# Exploring a minibinder's interface with a DinB family protein

The target is a DinB family protein from Bacteroidota, or possibly one domain of it.

Target sequence: MTQHFKYLRTIRANLLKASDNLSLEELNKIPQGFNNNMIWNLGHIVSTYNNLIYKLSGLPGHVDPSFVQRYQKGSAPDPKTPVGQADVDYIKNSITQFVDLTEDDYESGAFDSFKEYQTSFGVILQSVEDAIIFNNVHEGLHLGYTMALKKAVRA

The binder is a 64-residue minibinder with four helices.

Starting design: MKFSLDAMLEELEANPDDQKLAKAFANFADLVNKGMPAQEAYDLYLKFVKSGDLEEMRKIVRSL

Folding the sequences together gives this model.
């Protein structure tokens, strides 16, 4: 599993790099033709990571439940409630820190059961190992999304 | 055509100034986020990249 955690750290470094010179206004901007923004994509990878690895394992995880609900599958930014700097900092810190916590949890044997899950990609997850591997694919999708958004935000 | 995330990401990277492609990719990801099977979302992506009618693609996203 060590190689998959290494890949996840690399993907997350590139996700942070894509956002690292954007202002709070730019992070919240929904460009013409898009339905969400840069900060939603960063929050969404944290929320989905928690759900695939911890929620499907019957564990509480390291991410606040109200945050998970705000950015989960099927959500979108509310233009009337832009994300503030405190929430941006929480998202970026979560992206930076939670891979180490998950690797420690994995190596300590914390993951002892898993609820089978059918993904929209046609992949069936039957274990936490499957979820960790698939999460890298999902975060790769959102890395592509951040590339598309970055061009549109700063056209 | 068979769904391939690799092919989509390679095309996006190779065409960094293509705003049509960028919007189509984003709306594809939104369809998947709303629960559409990835193959179905990819078929719409190919259709609307070809036609350029990305506002119609966006309307489908918003209807879900």
């Amino acid at each position: 599993m060590t190689q998959h955690f290494k890949y996840l750290r690399t993907i997350r470094a590139n996700l942070l790099k894509a956002s690292d010179n954007l202002s709070l206004e730019e992070l919240n901007k929904i460009p013409q033709g898009f339905n969400n923004n840069m900060i939603w994509n960063l929050g969404h990878i944290v929320s989905t990571y928690n759900n695939l690895i911890y929620k499907l394992s019957g564990l509480p995880g390291h991410v606040d439940p109200s945050f998970v609900q705000r950015y989960q599958k099927g959500s979108a930014p509310d233009p009337k409630t832009p994300v503030g700097q405190a929430d941006v900092d929480y998202i970026k810190n979560s992206i930076t820190q939670f891979v180490d916590l998950t690797e420690d949890d994995y190596e300590s044997g914390a993951f002892d059961s898993f609820k089978e899950y059918q993904t929209s990609f046609g992949v069936i997850l039957q274990s936490v190992e499957d979820a960790i591997i698939f999460n890298n694919v999902h975060e790769g999708l959102h890395l592509g999304y951040t590339m598309a958004l970055k061009k549109a935000v700063r056209a | 055509m068979k769904f391939s995330l690799d092919a989509m990401l390679e095309e996006l990277e190779a065409n960094p100034d293509d705003q049509k492609l960028a919007k189509a990719f984003a709306n594809f990801a939104d369809l998947v986020n709303k629960g559409m099977p990835a193959q179905e979302a990819y078929d719409l992506y190919l259709k609307f990249v070809k036609s350029g009618d990305l506002e119609e693609m966006r309307k489908i996203v918003r209807s879900l």

The site on the target centers on a helical stretch from V137 to A152. Around it are the helical residues W40 and H44, a loop from Q32 to N36, and further loop residues K73, S120 and F121. The binder lays its second helix across this surface.

All structures and binding changes here are computational predictions, not experimental observations. Each mutant is built on and compared with the working design, meaning the best one so far.

## P16L

With P16L, the mutant is expected to be a stronger binder. Binder P16, in the loop after helix 1, only grazes target K151. Leucine rests against both M147 and K151, and binder K23 gains a contact with target G33. The longer hydrophobic side chain probably suits the methionine and the greasy stem of the lysine. L16 joins the working design.

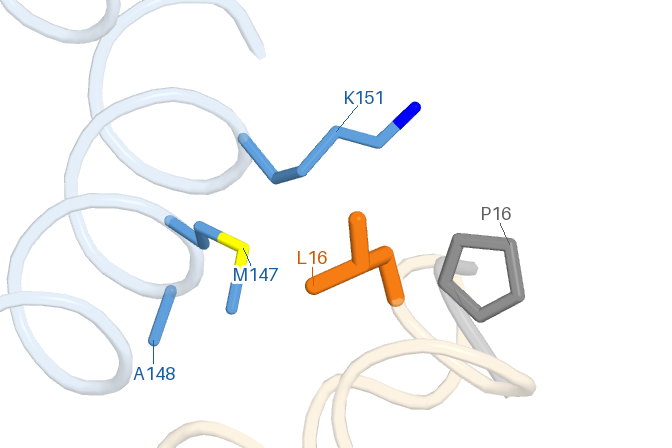
P16L beside target M147, A148 and K151, with the old side chain in gray, the new one in orange and target residues in blue. In every panel, a dashed line is a polar contact in that particular model; only those that persist from model to model count as bonds in the text.

## N33D and R58M

Combining N33D with R58M gives what is expected to be a stronger binder. On helix 2, binder N33 touches target W40 and hydrogen-bonds to the backbone of G74. Aspartate instead hydrogen-bonds to target H44, H138 and H142, and its binder neighbor V32 gains a backbone hydrogen bond to target S120. On helix 4, M58 keeps the arginine's contact with target G33 but loses its hydrogen bond to N35.

A carboxylate is a natural partner for clustered histidines, so D33 is a plausible source of the gain, but the pairing prevents assigning credit. Both changes enter the working design.

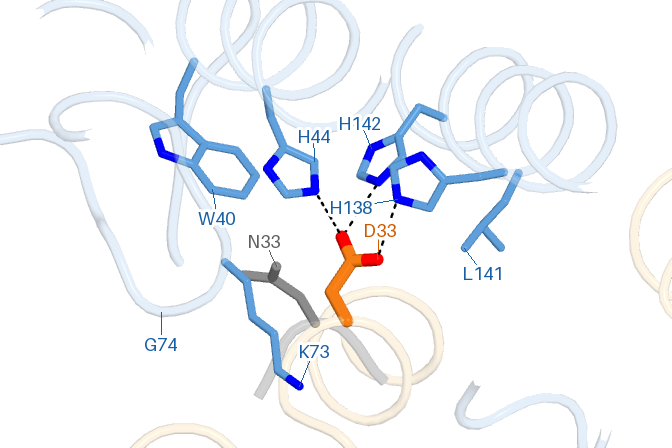
N33D with target W40, H44, K73, G74, H138, L141 and H142.

## A26I and D33W

The mutant carrying A26I and D33W is expected to be a much weaker binder. The model cannot settle on a reliable placement for it. In the working design, binder A26 on helix 2 nestles against target F34 and Y145, while D33 engages the histidines. Isoleucine may crowd the aromatic rings, and tryptophan replaces a compact charged group with a bulky one. Either could be responsible, and neither is kept.

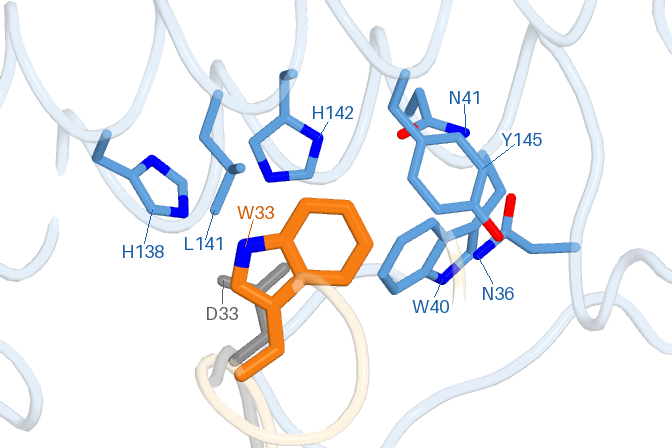
D33W with target N36, W40, N41, H138, L141, H142 and Y145.

## A26L

A26L is expected to make a far weaker binder, with no dependable bound structure. Leucine is hydrophobic like alanine, so size is the likely problem. The space between helix 2 and target F34 and Y145 seems to fit a methyl group and little more, which would also count against isoleucine. A26 stays.

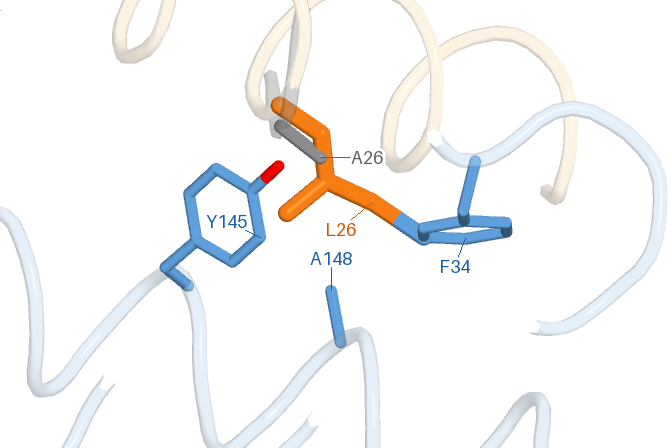
A26L near target F34, Y145 and A148.

## V61I

For V61I, the prediction is a weaker binder. Binder position 61, on helix 4, only brushes target N35 with either side chain. The contacts do not explain the loss, and valine is retained.

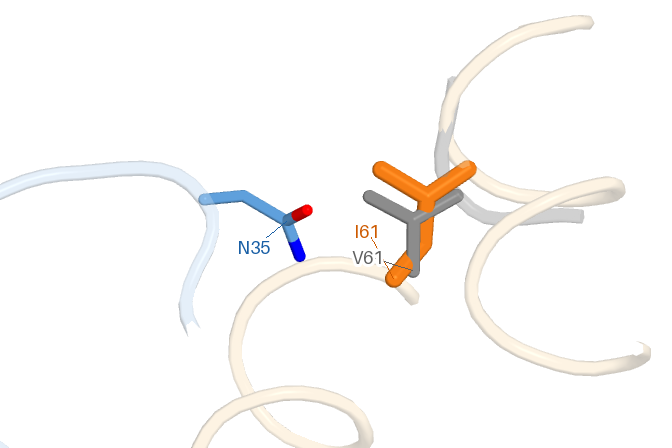
V61I next to target N35.

## A29E and R62K

Together, A29E and R62K are expected to yield a much weaker binder, and its position on the target is uncertain. Binder A29 on helix 2 sits against target L141 and Y145, whereas R62 on helix 4 makes only slight contact with N35. Forcing a larger, charged glutamate into a hydrophobic contact looks more disruptive than exchanging positive residues at the edge, though the changes are not tested separately. Both are dropped.

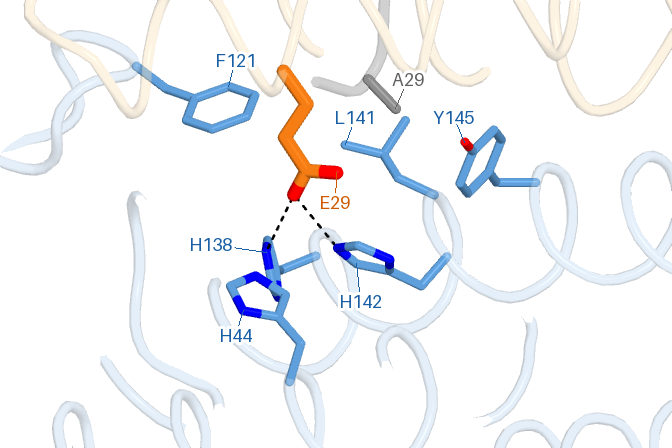
A29E among target H44, F121, H138, L141, H142 and Y145.

## L16P and K23R

A weaker binder is expected from L16P with K23R. Restoring proline to the binder's loop gives up target M147 and leaves only a glancing contact with K151. On helix 2, R23 keeps the lysine's contacts with target G33 and F34 and adds a hydrogen bond to the backbone of Q32. Whatever that bond contributes, the pair comes out behind, plausibly because the leucine is gone. The working design is unchanged.

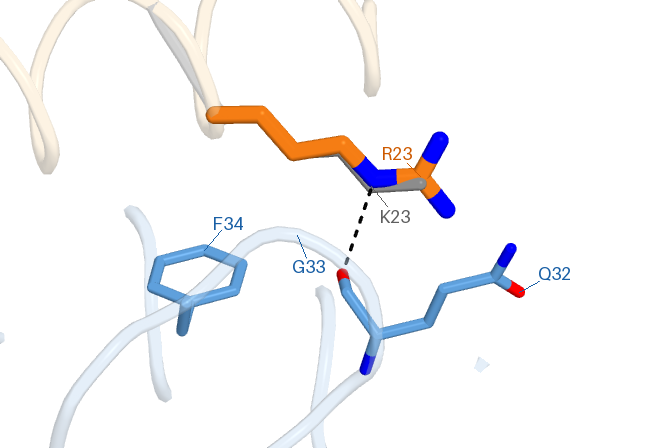
K23R alongside target Q32, G33 and F34.

## D17Y and F25L

Pairing D17Y with F25L is expected to produce a far weaker binder. No trustworthy complex emerges. In the working design, the binder's loop residue D17 forms a salt bridge with target K151, and F25 on helix 2 covers L141, G144 and Y145. Tyrosine cannot supply the negative charge, and leucine lacks the broad ring. This mutant cannot separate those losses, and it is set aside.

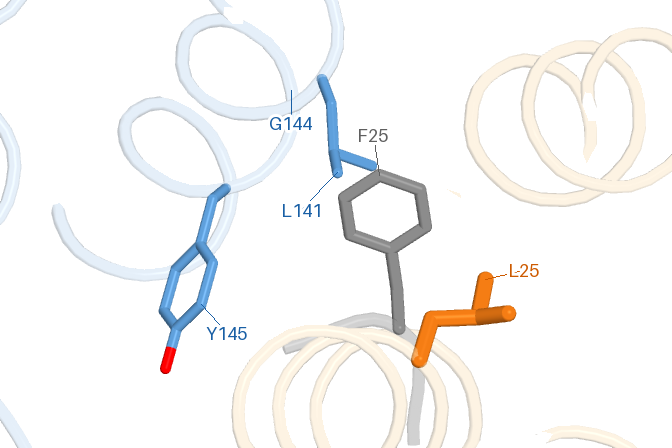
F25L with target L141, G144 and Y145.

## L16P and M58R

With L16P and M58R, the design is expected to be a weaker binder. Binder R58 still touches target G33 and recovers its hydrogen bond to N35. Meanwhile, P16 loses hold of target M147, and binder K23 no longer contacts G33. The restored hydrogen bond apparently does not make up for the lost packing, though the effect of position 58 itself remains unclear. L16 and M58 stay.

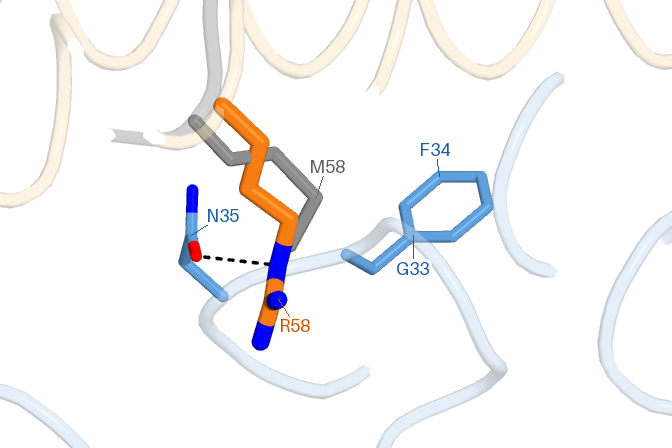
M58R near target G33, F34 and N35.

## D17W and V61H

D17W plus V61H is expected to be a much weaker binder. Tryptophan at binder position 17 merely skims target K151, and the salt bridge disappears. H61 makes fuller contact with target N35 than valine does. The missing charge pair is a reasonable suspect, but position 61 has also proved sensitive, so the blame may be shared. Neither change is carried forward.

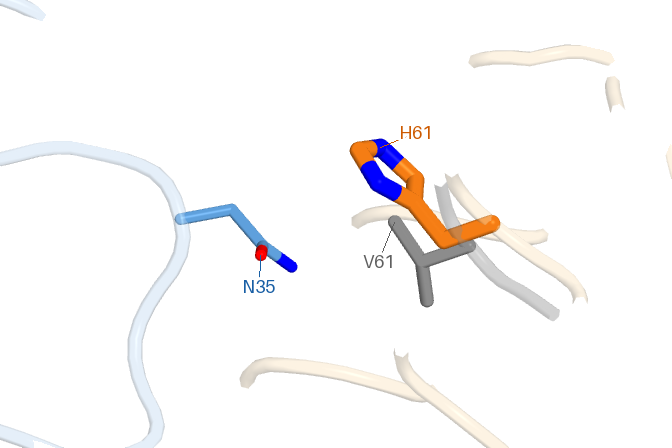
V61H beside target N35.

## L16P

On its own, L16P is expected to give a weaker binder. Proline again falls short of target M147 and hardly reaches K151. This shows that leucine's predicted advantage persists with binder D33 and M58 in place. It also means that L16P could account for the setbacks seen when it accompanies K23R or M58R. Leucine remains.

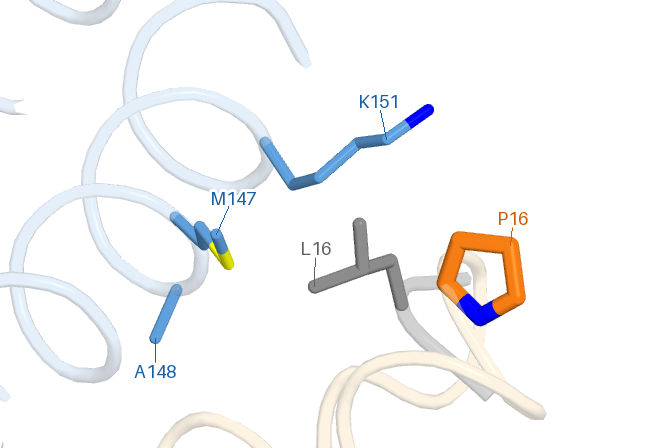
L16P with target M147, A148 and K151.

## D30L

The D30L mutant is expected to be a far weaker binder. Binder D30, on helix 2, hydrogen-bonds to target N35, N36 and Y145. Leucine touches N35, W40 and Y145, but its side chain cannot form those bonds. Binder L5 and F25 also lose contact with target L141, although K23 gains a hydrogen bond to the backbone of Q32.

The aspartate probably both satisfies the target's polar groups and holds the helix in position for packing elsewhere. D30 is kept.

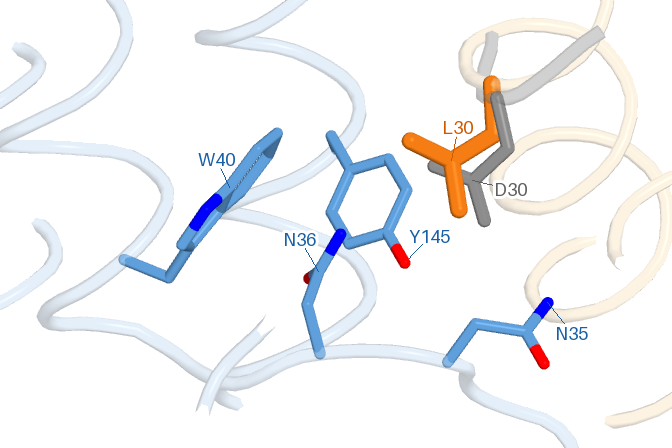
D30L among target N35, N36, W40 and Y145.

## R62I

R62I is expected to leave the design a weaker binder. The arginine on helix 4 only just reaches target N35, and isoleucine makes no lasting contact with the target. So slight a contact explains little, though a charged residue may simply suit this peripheral position better. The arginine stays.

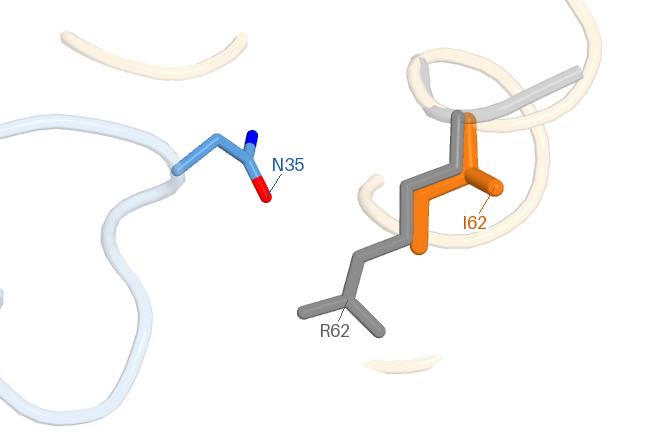
R62I near target N35.

## F3Y

Making F3Y leads to what is expected to be a much weaker binder. Binder F3, in the N-terminal loop, lies against target F121. Tyrosine preserves that contact and adds a hydrogen bond to the F121 backbone, so the contacts do not account for the drop. The hydroxyl may be costly to pull out of water, but that is conjecture. F3 is retained.

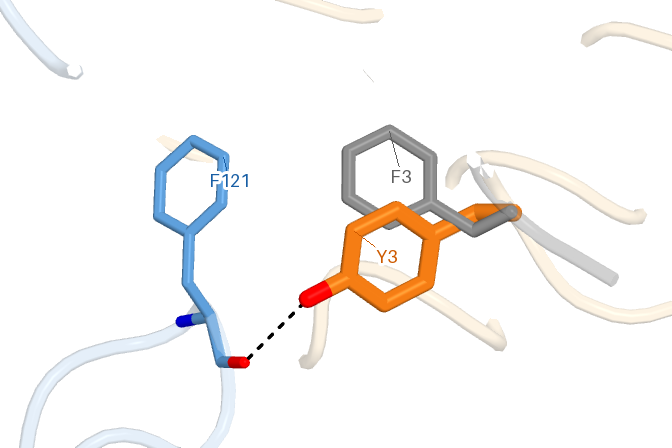
F3Y against target F121.

## F25L

Alone, F25L is expected to be a far weaker binder, and the model finds no convincing way to seat it. Target G144 has no side chain, which probably leaves a hollow beside L141 and Y145 that the binder's phenylalanine ring fills better than leucine can. This change could explain the earlier D17Y and F25L result without any help from position 17. F25 stays.

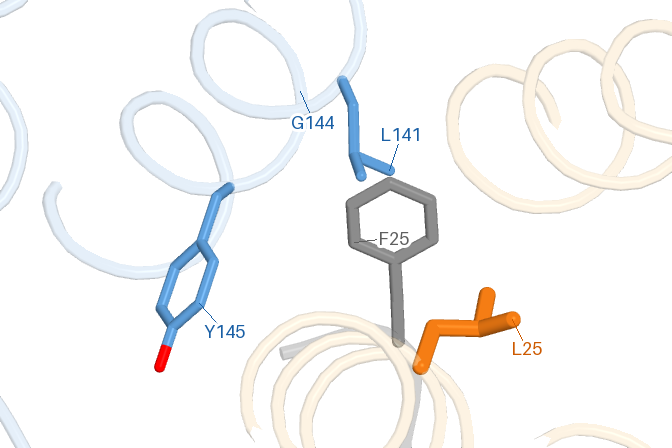
F25L beside target L141, G144 and Y145.

## L16A

With L16A, a weaker binder is expected. Like proline, alanine misses target M147 and only grazes K151. Since both short residues trail leucine, the benefit at binder position 16 likely comes from hydrophobic reach more than from removing proline's rigidity. L16 is kept.

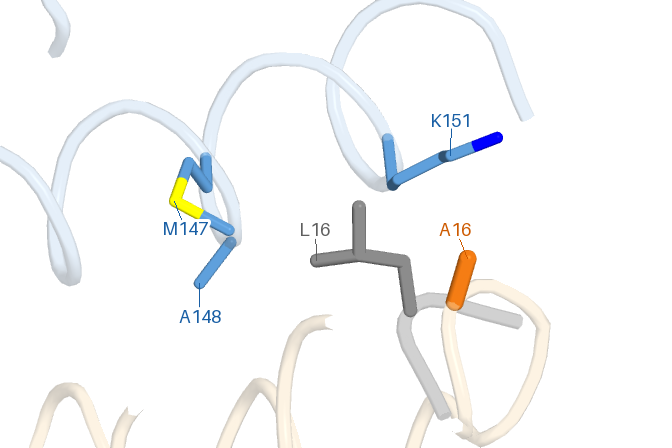
L16A near target M147, A148 and K151.

## The final design

The best design overall carries P16L, N33D and R58M. It is expected to be a much stronger binder than the starting design, and its interface is modelled with confidence.

Final sequence: MKFSLDAMLEELEANLDDQKLAKAFANFADLVDKGMPAQEAYDLYLKFVKSGDLEEMMKIVRSL

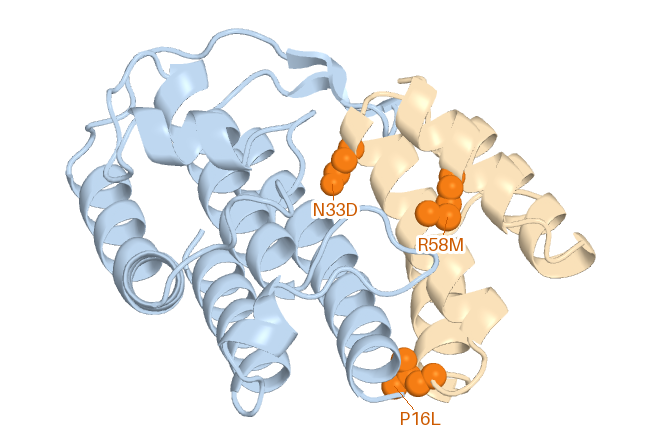
The final complex, with the target in pale blue, the binder in pale orange and side chains that differ from the start as orange spheres.

## What this target wants

The predictions favor a binder whose second helix combines close hydrophobic fit with well-placed acids. Binder position 25 calls for a phenylalanine ring over target L141, G144 and Y145, and position 26 for a small alanine against F34 and Y145. Alanine also looks suitable at 29. D30 supplies hydrogen bonds to target N35, N36 and Y145. D33 meets target H44, H138 and H142, although its predicted benefit is only seen together with M58.

At the edges, the predictions favor leucine at binder position 16, long enough to reach target M147 and K151, and phenylalanine at position 3 against F121. The salt bridge from binder D17 to target K151 seems worth keeping, though it is never tested alone. Binder V61 and R62 are preferred over the alternatives tried, despite their slight contacts.

The changes to avoid are extra bulk at 26, a smaller side chain at 16 or 25, a hydrophobic replacement for D30, tyrosine at 3 and probably a charge at 29. An added hydrogen bond does not by itself make a stronger predicted binder.